# Substitutions in a minibinder against a terminase small subunit

The target is the terminase small subunit from Buttiauxella sp. 3AFRM03.

Target sequence: MNKPANEPENEGDEQGDDIEREIRLQEARIRLTEAQALAQELKNLRDERGVVDTAFCSFALSRLENDIASILDSIPLSMQRRFVDIGKAQLEFLKKLIAKATNNATTTSGKIPEMLDEYIDSAS

Starting minibinder: SDEELERLAERMIAKIFEKARRKFWAFVRANANPNGEIPRKELEKQLRKYKKSILKGPPKSLLKVLLAADDDDDDVDVDDILDAF

All structures and binding outcomes here are in silico predictions, not measurements.

## Step 1: F24N/K51R

In the starting design, binder F24 rests against target C57 and L61, while binder K51 touches target T102 and A105 and hydrogen-bonds to T106. With F24N/K51R, predicted binding is reduced. The binder repositions: N24 keeps only L61, R51 forms a salt bridge with target D67, and binder W25 loses target C57, S58 and L61. Weaker aromatic cover of this largely nonpolar patch is a plausible cause, although the substitutions are not separated. The starting sequence remains the working design.

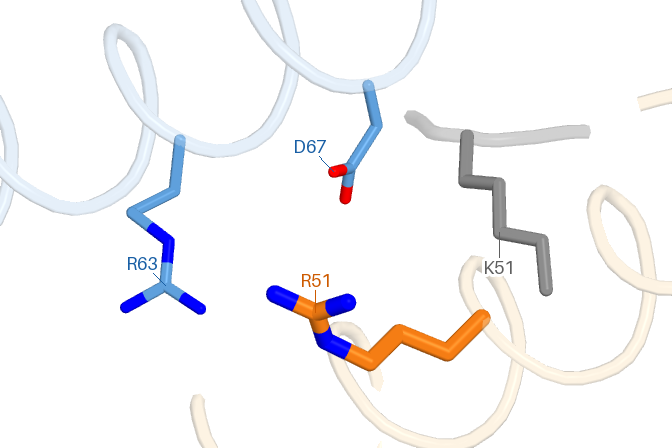
K51R near target R63 and D67, with the old binder overlaid on the new pose; in close-ups the old side chain is gray, the new one orange and target residues blue. Here and below, any dashes link polar atoms that lie close in one sampled model; some don't hold up in repeat predictions, and the text doesn't count them.

## Step 2: L55I/F85Y

Binder L55, in helix 2, contacts target T102, and the terminal F85 lies against target K95 and I98. The pair is predicted to be tolerated, with no clear gain, and is not kept. I55 reaches target I98 and A101 as well as T102, whereas Y85 has no lasting partner, so the changes may offset each other.

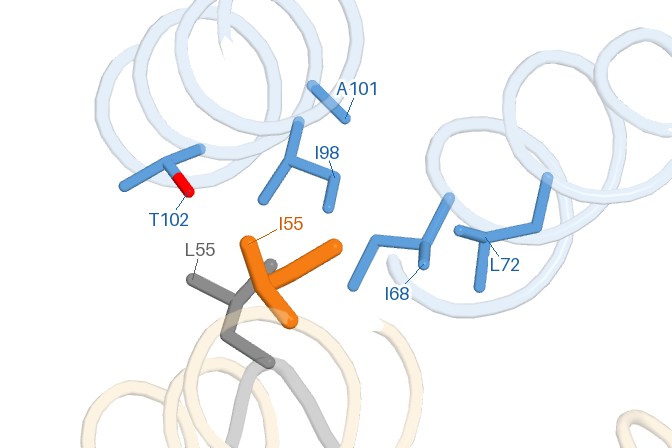
L55I beside target I68, L72, I98, A101 and T102.

## Step 3: D75V/F85L

Binder D75 sits in an acidic loop without persistent target contact, and F85 again starts against target K95 and I98. Predicted binding is essentially unchanged, and the working design stands. Neither V75 nor L85 engages the target, which suggests that the original F85 contacts contribute little.

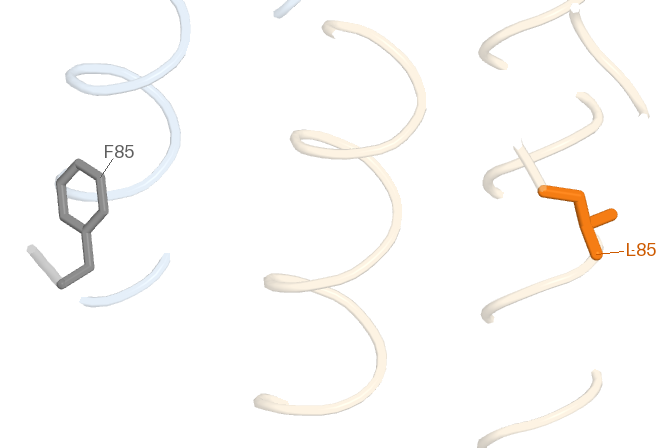
F85L, with the old binder overlaid on the new pose and no target residue near enough to draw.

## Step 4: E37S/I81D

Binder E37, in the loop after helix 1, forms a salt bridge with target R49 and lies along V51, V52 and D53; binder I81, in helix 4, grazes target L91. The variant underperforms in silico and is discarded. S37 retains only V51, D81 makes no lasting contact, and binder L43 loses target V52. A looser hold on the target loop could be responsible, as could a charge replacing the nonpolar I81.

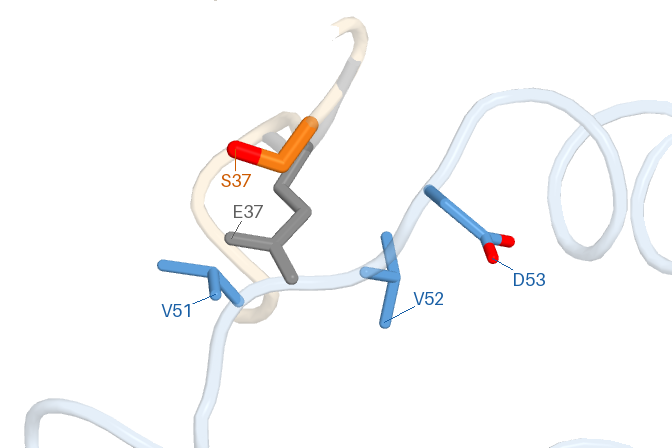
E37S beside target V51, V52 and D53, with the old binder overlaid on the new pose.

## Step 5: R21H

Binder R21, in helix 1, lies against target E65 and forms a salt bridge with it. Histidine is predicted to be tolerated without clear benefit and is not adopted. In an altered pose, H21 meets target T108 and M115, binder F17 loses target E65 and L72, and binder E6 pairs with target K100. The original salt bridge appears replaceable, perhaps because other contacts compensate.

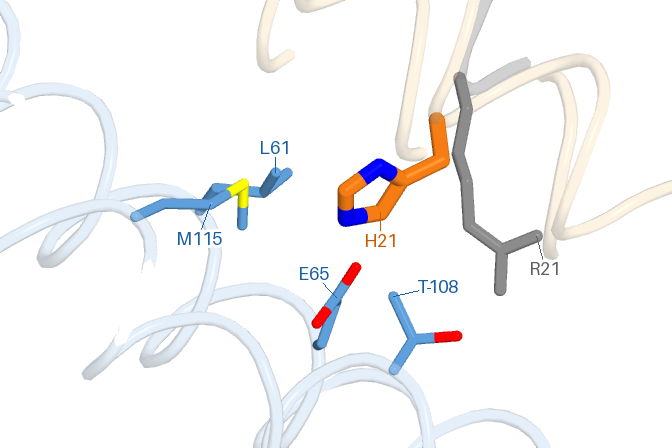
R21H among target L61, E65, T108 and M115, with the old binder overlaid on the new pose.

## Step 6: D2E

Binder D2, at the start of helix 1, only brushes target Q80. D2E leaves predicted binding about the same, so aspartate stays. E2 has no regular partner, and a charge-preserving change at the edge of the interface probably alters little.

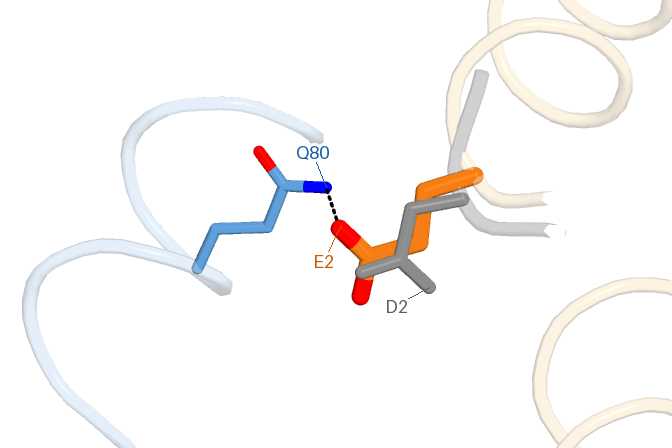
D2E near target Q80.

## Step 7: I38W/L47Y

Binder I38 makes a backbone hydrogen bond with target V52 and touches C57; binder L47, in helix 2, meets target L61 and L64. The variant is predicted to bind more weakly and is set aside. W38 keeps both interactions and adds target D53 and T54, while Y47 touches target R63 and L64 and hydrogen-bonds to D67. However, the binder moves, G36 loses its backbone bond to target T54, and E37 leaves target V52 and D53. The larger rings may crowd the neighbouring loop out of position.

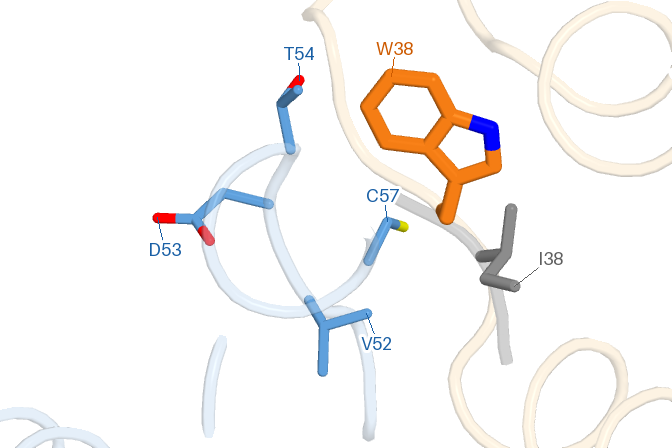
I38W beside target V52, D53, T54 and C57, with the old binder overlaid on the new pose.

## Step 8: G36Y/K51L

Binder G36 bonds backbone to backbone with target T54, and binder K51 touches target T102 and A105 and hydrogen-bonds to T106. Predicted binding is sharply reduced, and the pair is rejected. The modelled complex is too uncertain for new contacts to be read. Tyrosine may disfavor a loop conformation that glycine allows, and leucine cannot make lysine's side-chain hydrogen bond, but either explanation is conjecture.

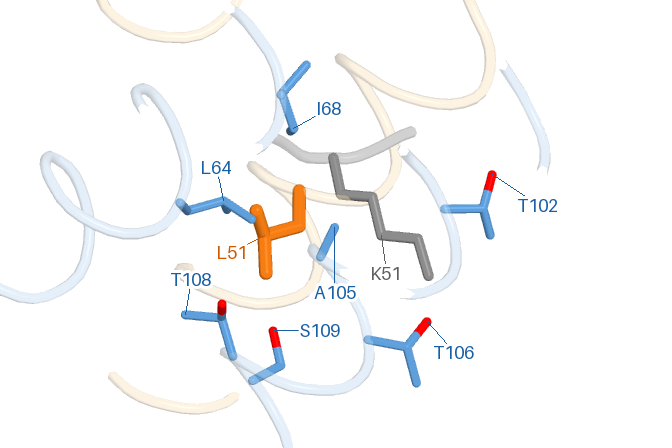
K51L overlaid on the earlier design's pose, near target L64, I68, T102, A105, T106, T108 and S109.

## Step 9: I38V/R40V

Binder I38 holds target V52 by the backbone and touches C57. Binder R40, at the start of helix 2, forms a salt bridge with target D47 and a backbone bond with G50, and touches V52 and I112. This variant outperforms the starting sequence in silico and becomes the working design.

Both backbone bonds survive, V38 still meets target C57, and V40 nestles among target L42, R46, G50, V51 and V52. As the binder resettles, its E10, R21 and V28 gain target A101, L61 and C57, respectively, while its E37 loses the salt bridge to target R49. Compact nonpolar side chains may fit this loop better than longer ones, though neither valine is tested alone.

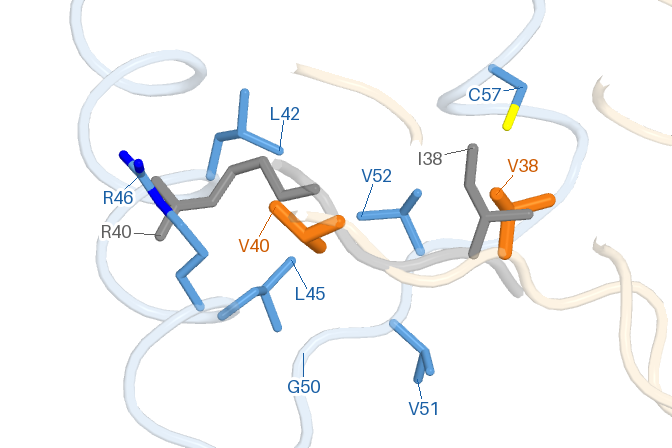
I38V/R40V beside target L42, L45, R46, G50, V51, V52 and C57, with the old binder overlaid on the new pose.

## Step 10: E6K/A69Y

In the working design, binder E6 lies against target F93 and L97, while A69, in binder helix 3, has no consistent partner. Together the substitutions are predicted to be damaging, and they are dropped. K6 keeps only F93, and Y69 finds no contact. Binder E10 loses target A101, and binder F17 loses target E65 and A69, suggesting that helix 1 sits less well.

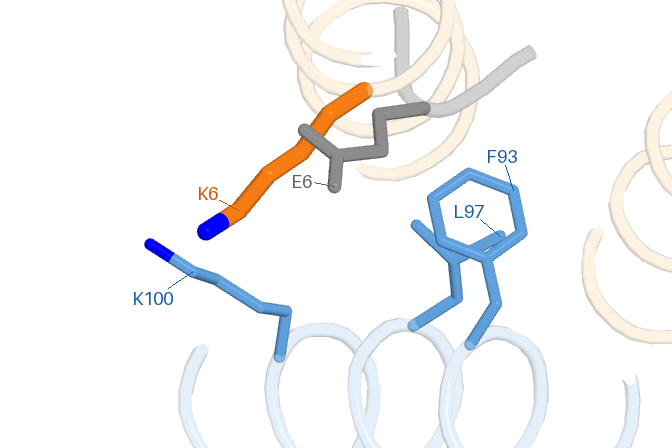
E6K near target F93, L97 and K100.

## Step 11: R7D

Binder R7 lies in helix 1 but does not consistently reach the target. Despite the charge reversal, predicted binding is about unchanged, and arginine is retained. D7 is equally unengaged, as expected if this position faces away from the interface.

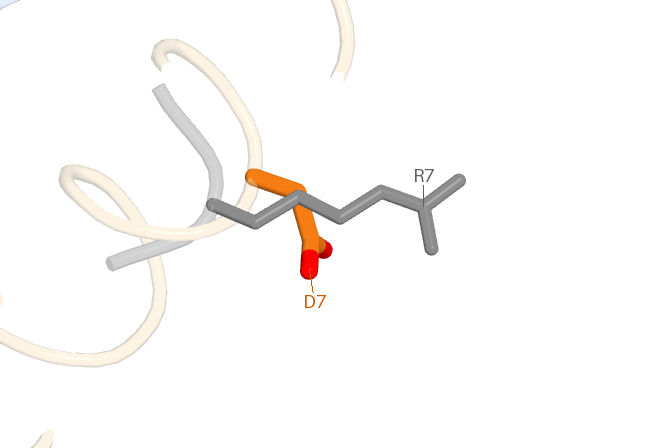
R7D, with no target residue near enough to draw.

## Step 12: E6K

E6K is now made alone, replacing the binder glutamate that touches target F93 and L97. The design is predicted to bind more weakly and is not carried forward. K6 again keeps only F93, and in a displaced pose binder E10, F17 and R21 lose target A101, T106 and L61. This substitution could therefore account for step 10 by itself. Repulsion from target K100, on the same helical face as F93 and L97, is one possible reason.

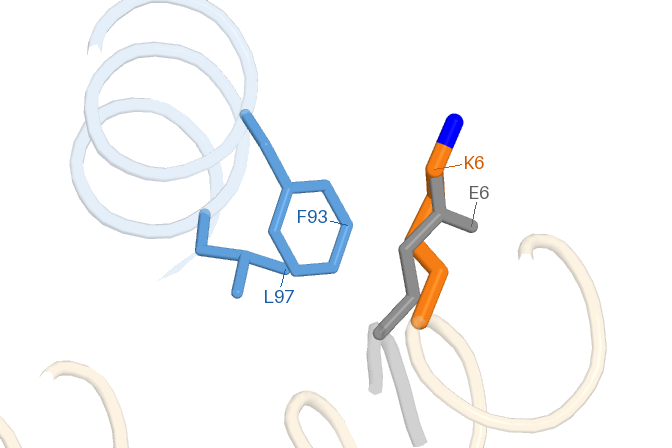
E6K beside target F93 and L97.

## Step 13: E44R/A69Y

Binder E44, in helix 2, touches target L42 and forms a salt bridge with R46; binder A69 has no regular contact. The pair underperforms in silico, leaving the working design as it is. Y69 reaches target Q90, but R44 has no lasting partner and binder V40 loses target R46. Placing arginine opposite arginine is the likelier cause, although a cost from Y69 cannot be excluded.

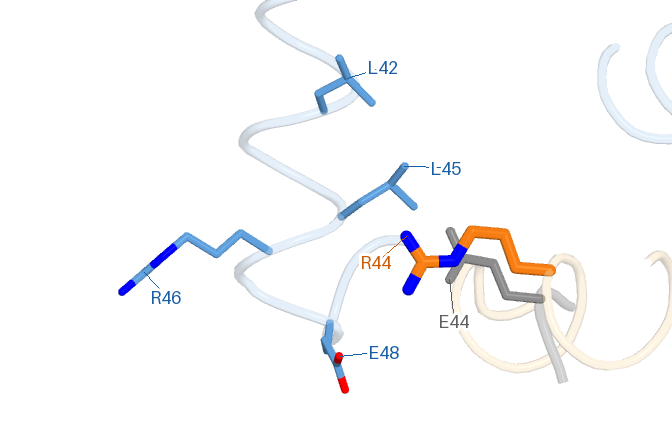
E44R near target L42, L45, R46 and E48.

## Step 14: F85R

In the present pose, the binder's terminal F85 touches target I75. With arginine, predicted binding is improved, and F85R joins the working design. R85 makes a backbone hydrogen bond with target R81, while binder R21, W25 and V76 gain target S109, L116 and F83. A polar residue may suit this chain end better than the nonpolar or aromatic ones tried earlier in another pose, but a backbone bond does not explain a preference for arginine.

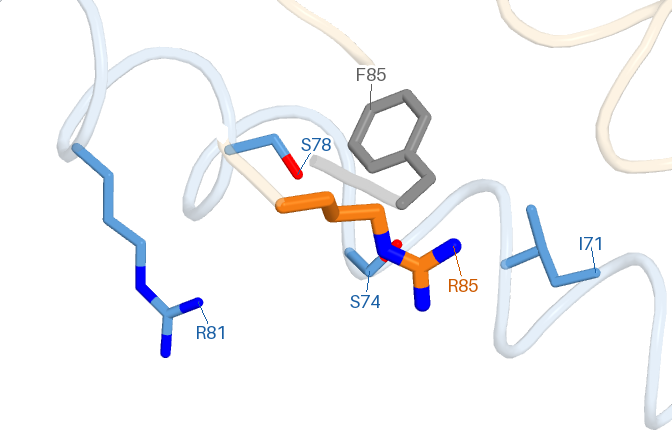
F85R near target I71, S74, S78 and R81, with the old binder overlaid on the new pose.

## Step 15: P39K/D70V

Binder P39, in the loop before helix 2, skims target G50 and V51, and D70, in binder helix 3, makes only glancing contact with target Q90. The variant is predicted to bind more tightly, and both substitutions enter the working design. K39 remains marginal, whereas V70 lies against target Q90, F93 and L94 and makes a backbone hydrogen bond with Q90. Target L97 exchanges binder L5-side neighbours E6 and A9 for E10. Replacing a carboxylate with a nonpolar group beside F93 and L94 plausibly helps, though the share due to K39 is unknown.

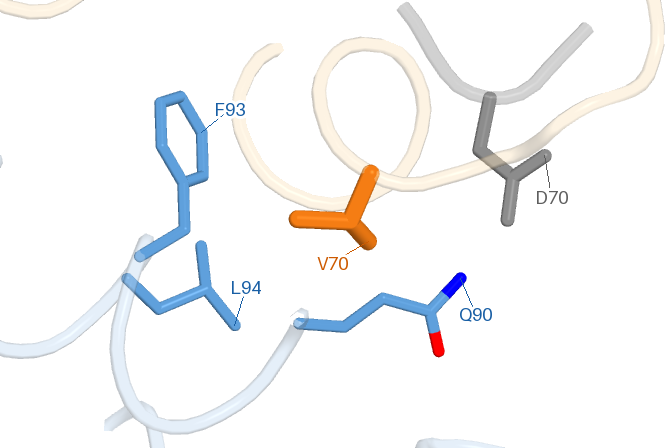
D70V beside target Q90, F93 and L94, with the old binder overlaid on the new pose.

## Step 16: L66F/I81E

Binder L66, in helix 3, contacts target I75 and L94, while binder I81 now has no stable partner on the target. These substitutions are predicted to be severely damaging and are not kept. F66 meets target M79, Q90 and L94 but loses I75, and E81 stays unengaged. The binder shifts, with E10 leaving target L97 and A101 and I13 leaving target L72. The ring may be too bulky here; alternatively, an acid at position 81, also present in step 4, may unsettle the binder's fold.

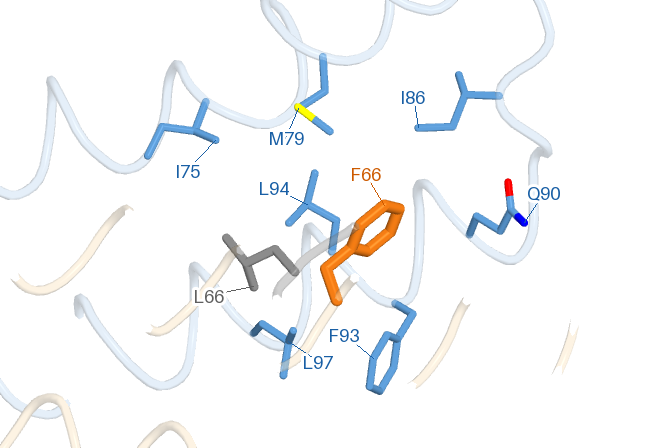
L66F among target I75, M79, I86, Q90, F93, L94 and L97.

## Step 17: E44R/K64A

Binder E44 forms a salt bridge with target R46, and K64, in binder helix 3, makes no sustained target contact. Predicted binding is reduced, so the working design is retained. Neither new residue engages the target, and in the changed pose binder E10 and I13 lose the same contacts as in step 16. The parallel with step 13 points to the lost salt bridge, although E44R is never made alone.

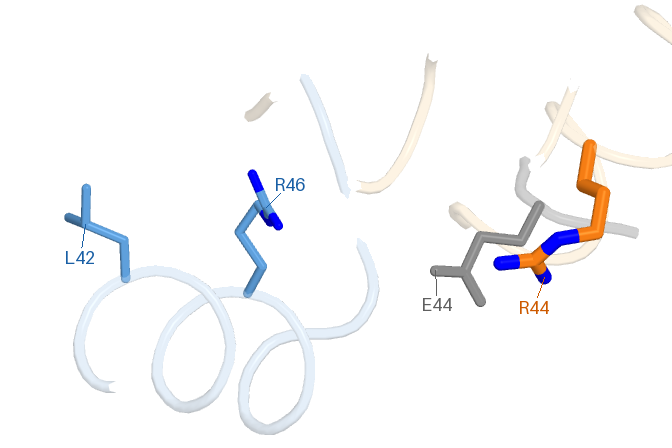
E44R near target L42 and R46.

## The final design and what the target favors

The best design carries I38V/P39K/R40V/D70V/F85R and is predicted to bind far more tightly than the starting minibinder, with a confidently modelled interface.

Final sequence: SDEELERLAERMIAKIFEKARRKFWAFVRANANPNGEVKVKELEKQLRKYKKSILKGPPKSLLKVLLAAVDDDDDVDVDDILDAR

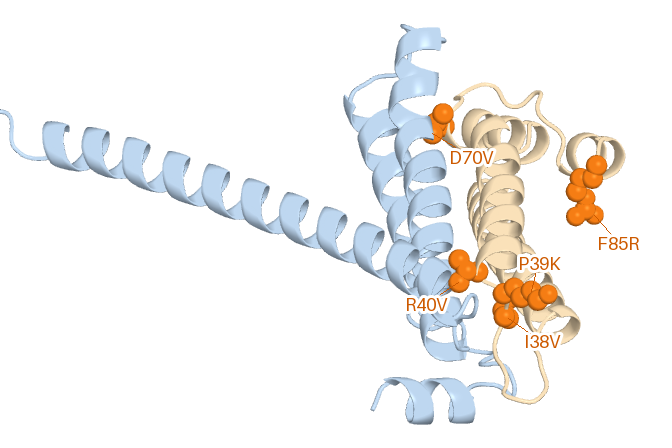
The whole final complex, with the target pale blue, the binder pale orange and side chains that differ from the start as orange spheres.

The predictions favor broad nonpolar cover of the target's helices. Binder I13 and F17 lie across the surface around target I68, L72, I98 and A101, while aromatic F24 and W25 cover target C57 and L61. Binder L43, L47, Y50 and I54 follow the target helix from F56 to I71, and aliphatic L63, L66, L67 and V70 meet target I75, M79, F83, F93 and L94. At the target's G50–V52 loop, the favored arrangement is backbone hydrogen bonding from compact residues at binder positions 38 and 40.

Complementary charges border these surfaces: binder E10, R21, E44 and K51 pair with target K100, E65, R46 and D67. The predictions favor keeping glutamate at binder position 6 and probably 44, and arginine at 85, while the changes tried at 2, 7 and 21 make little difference. They disfavor lysine at binder position 6 and, on the weaker evidence of paired substitutions, arginine at 44, large rings at 36, 38, 47 or 66, acids at 81, and replacement of F24, E37 or K51 with the residues tried here.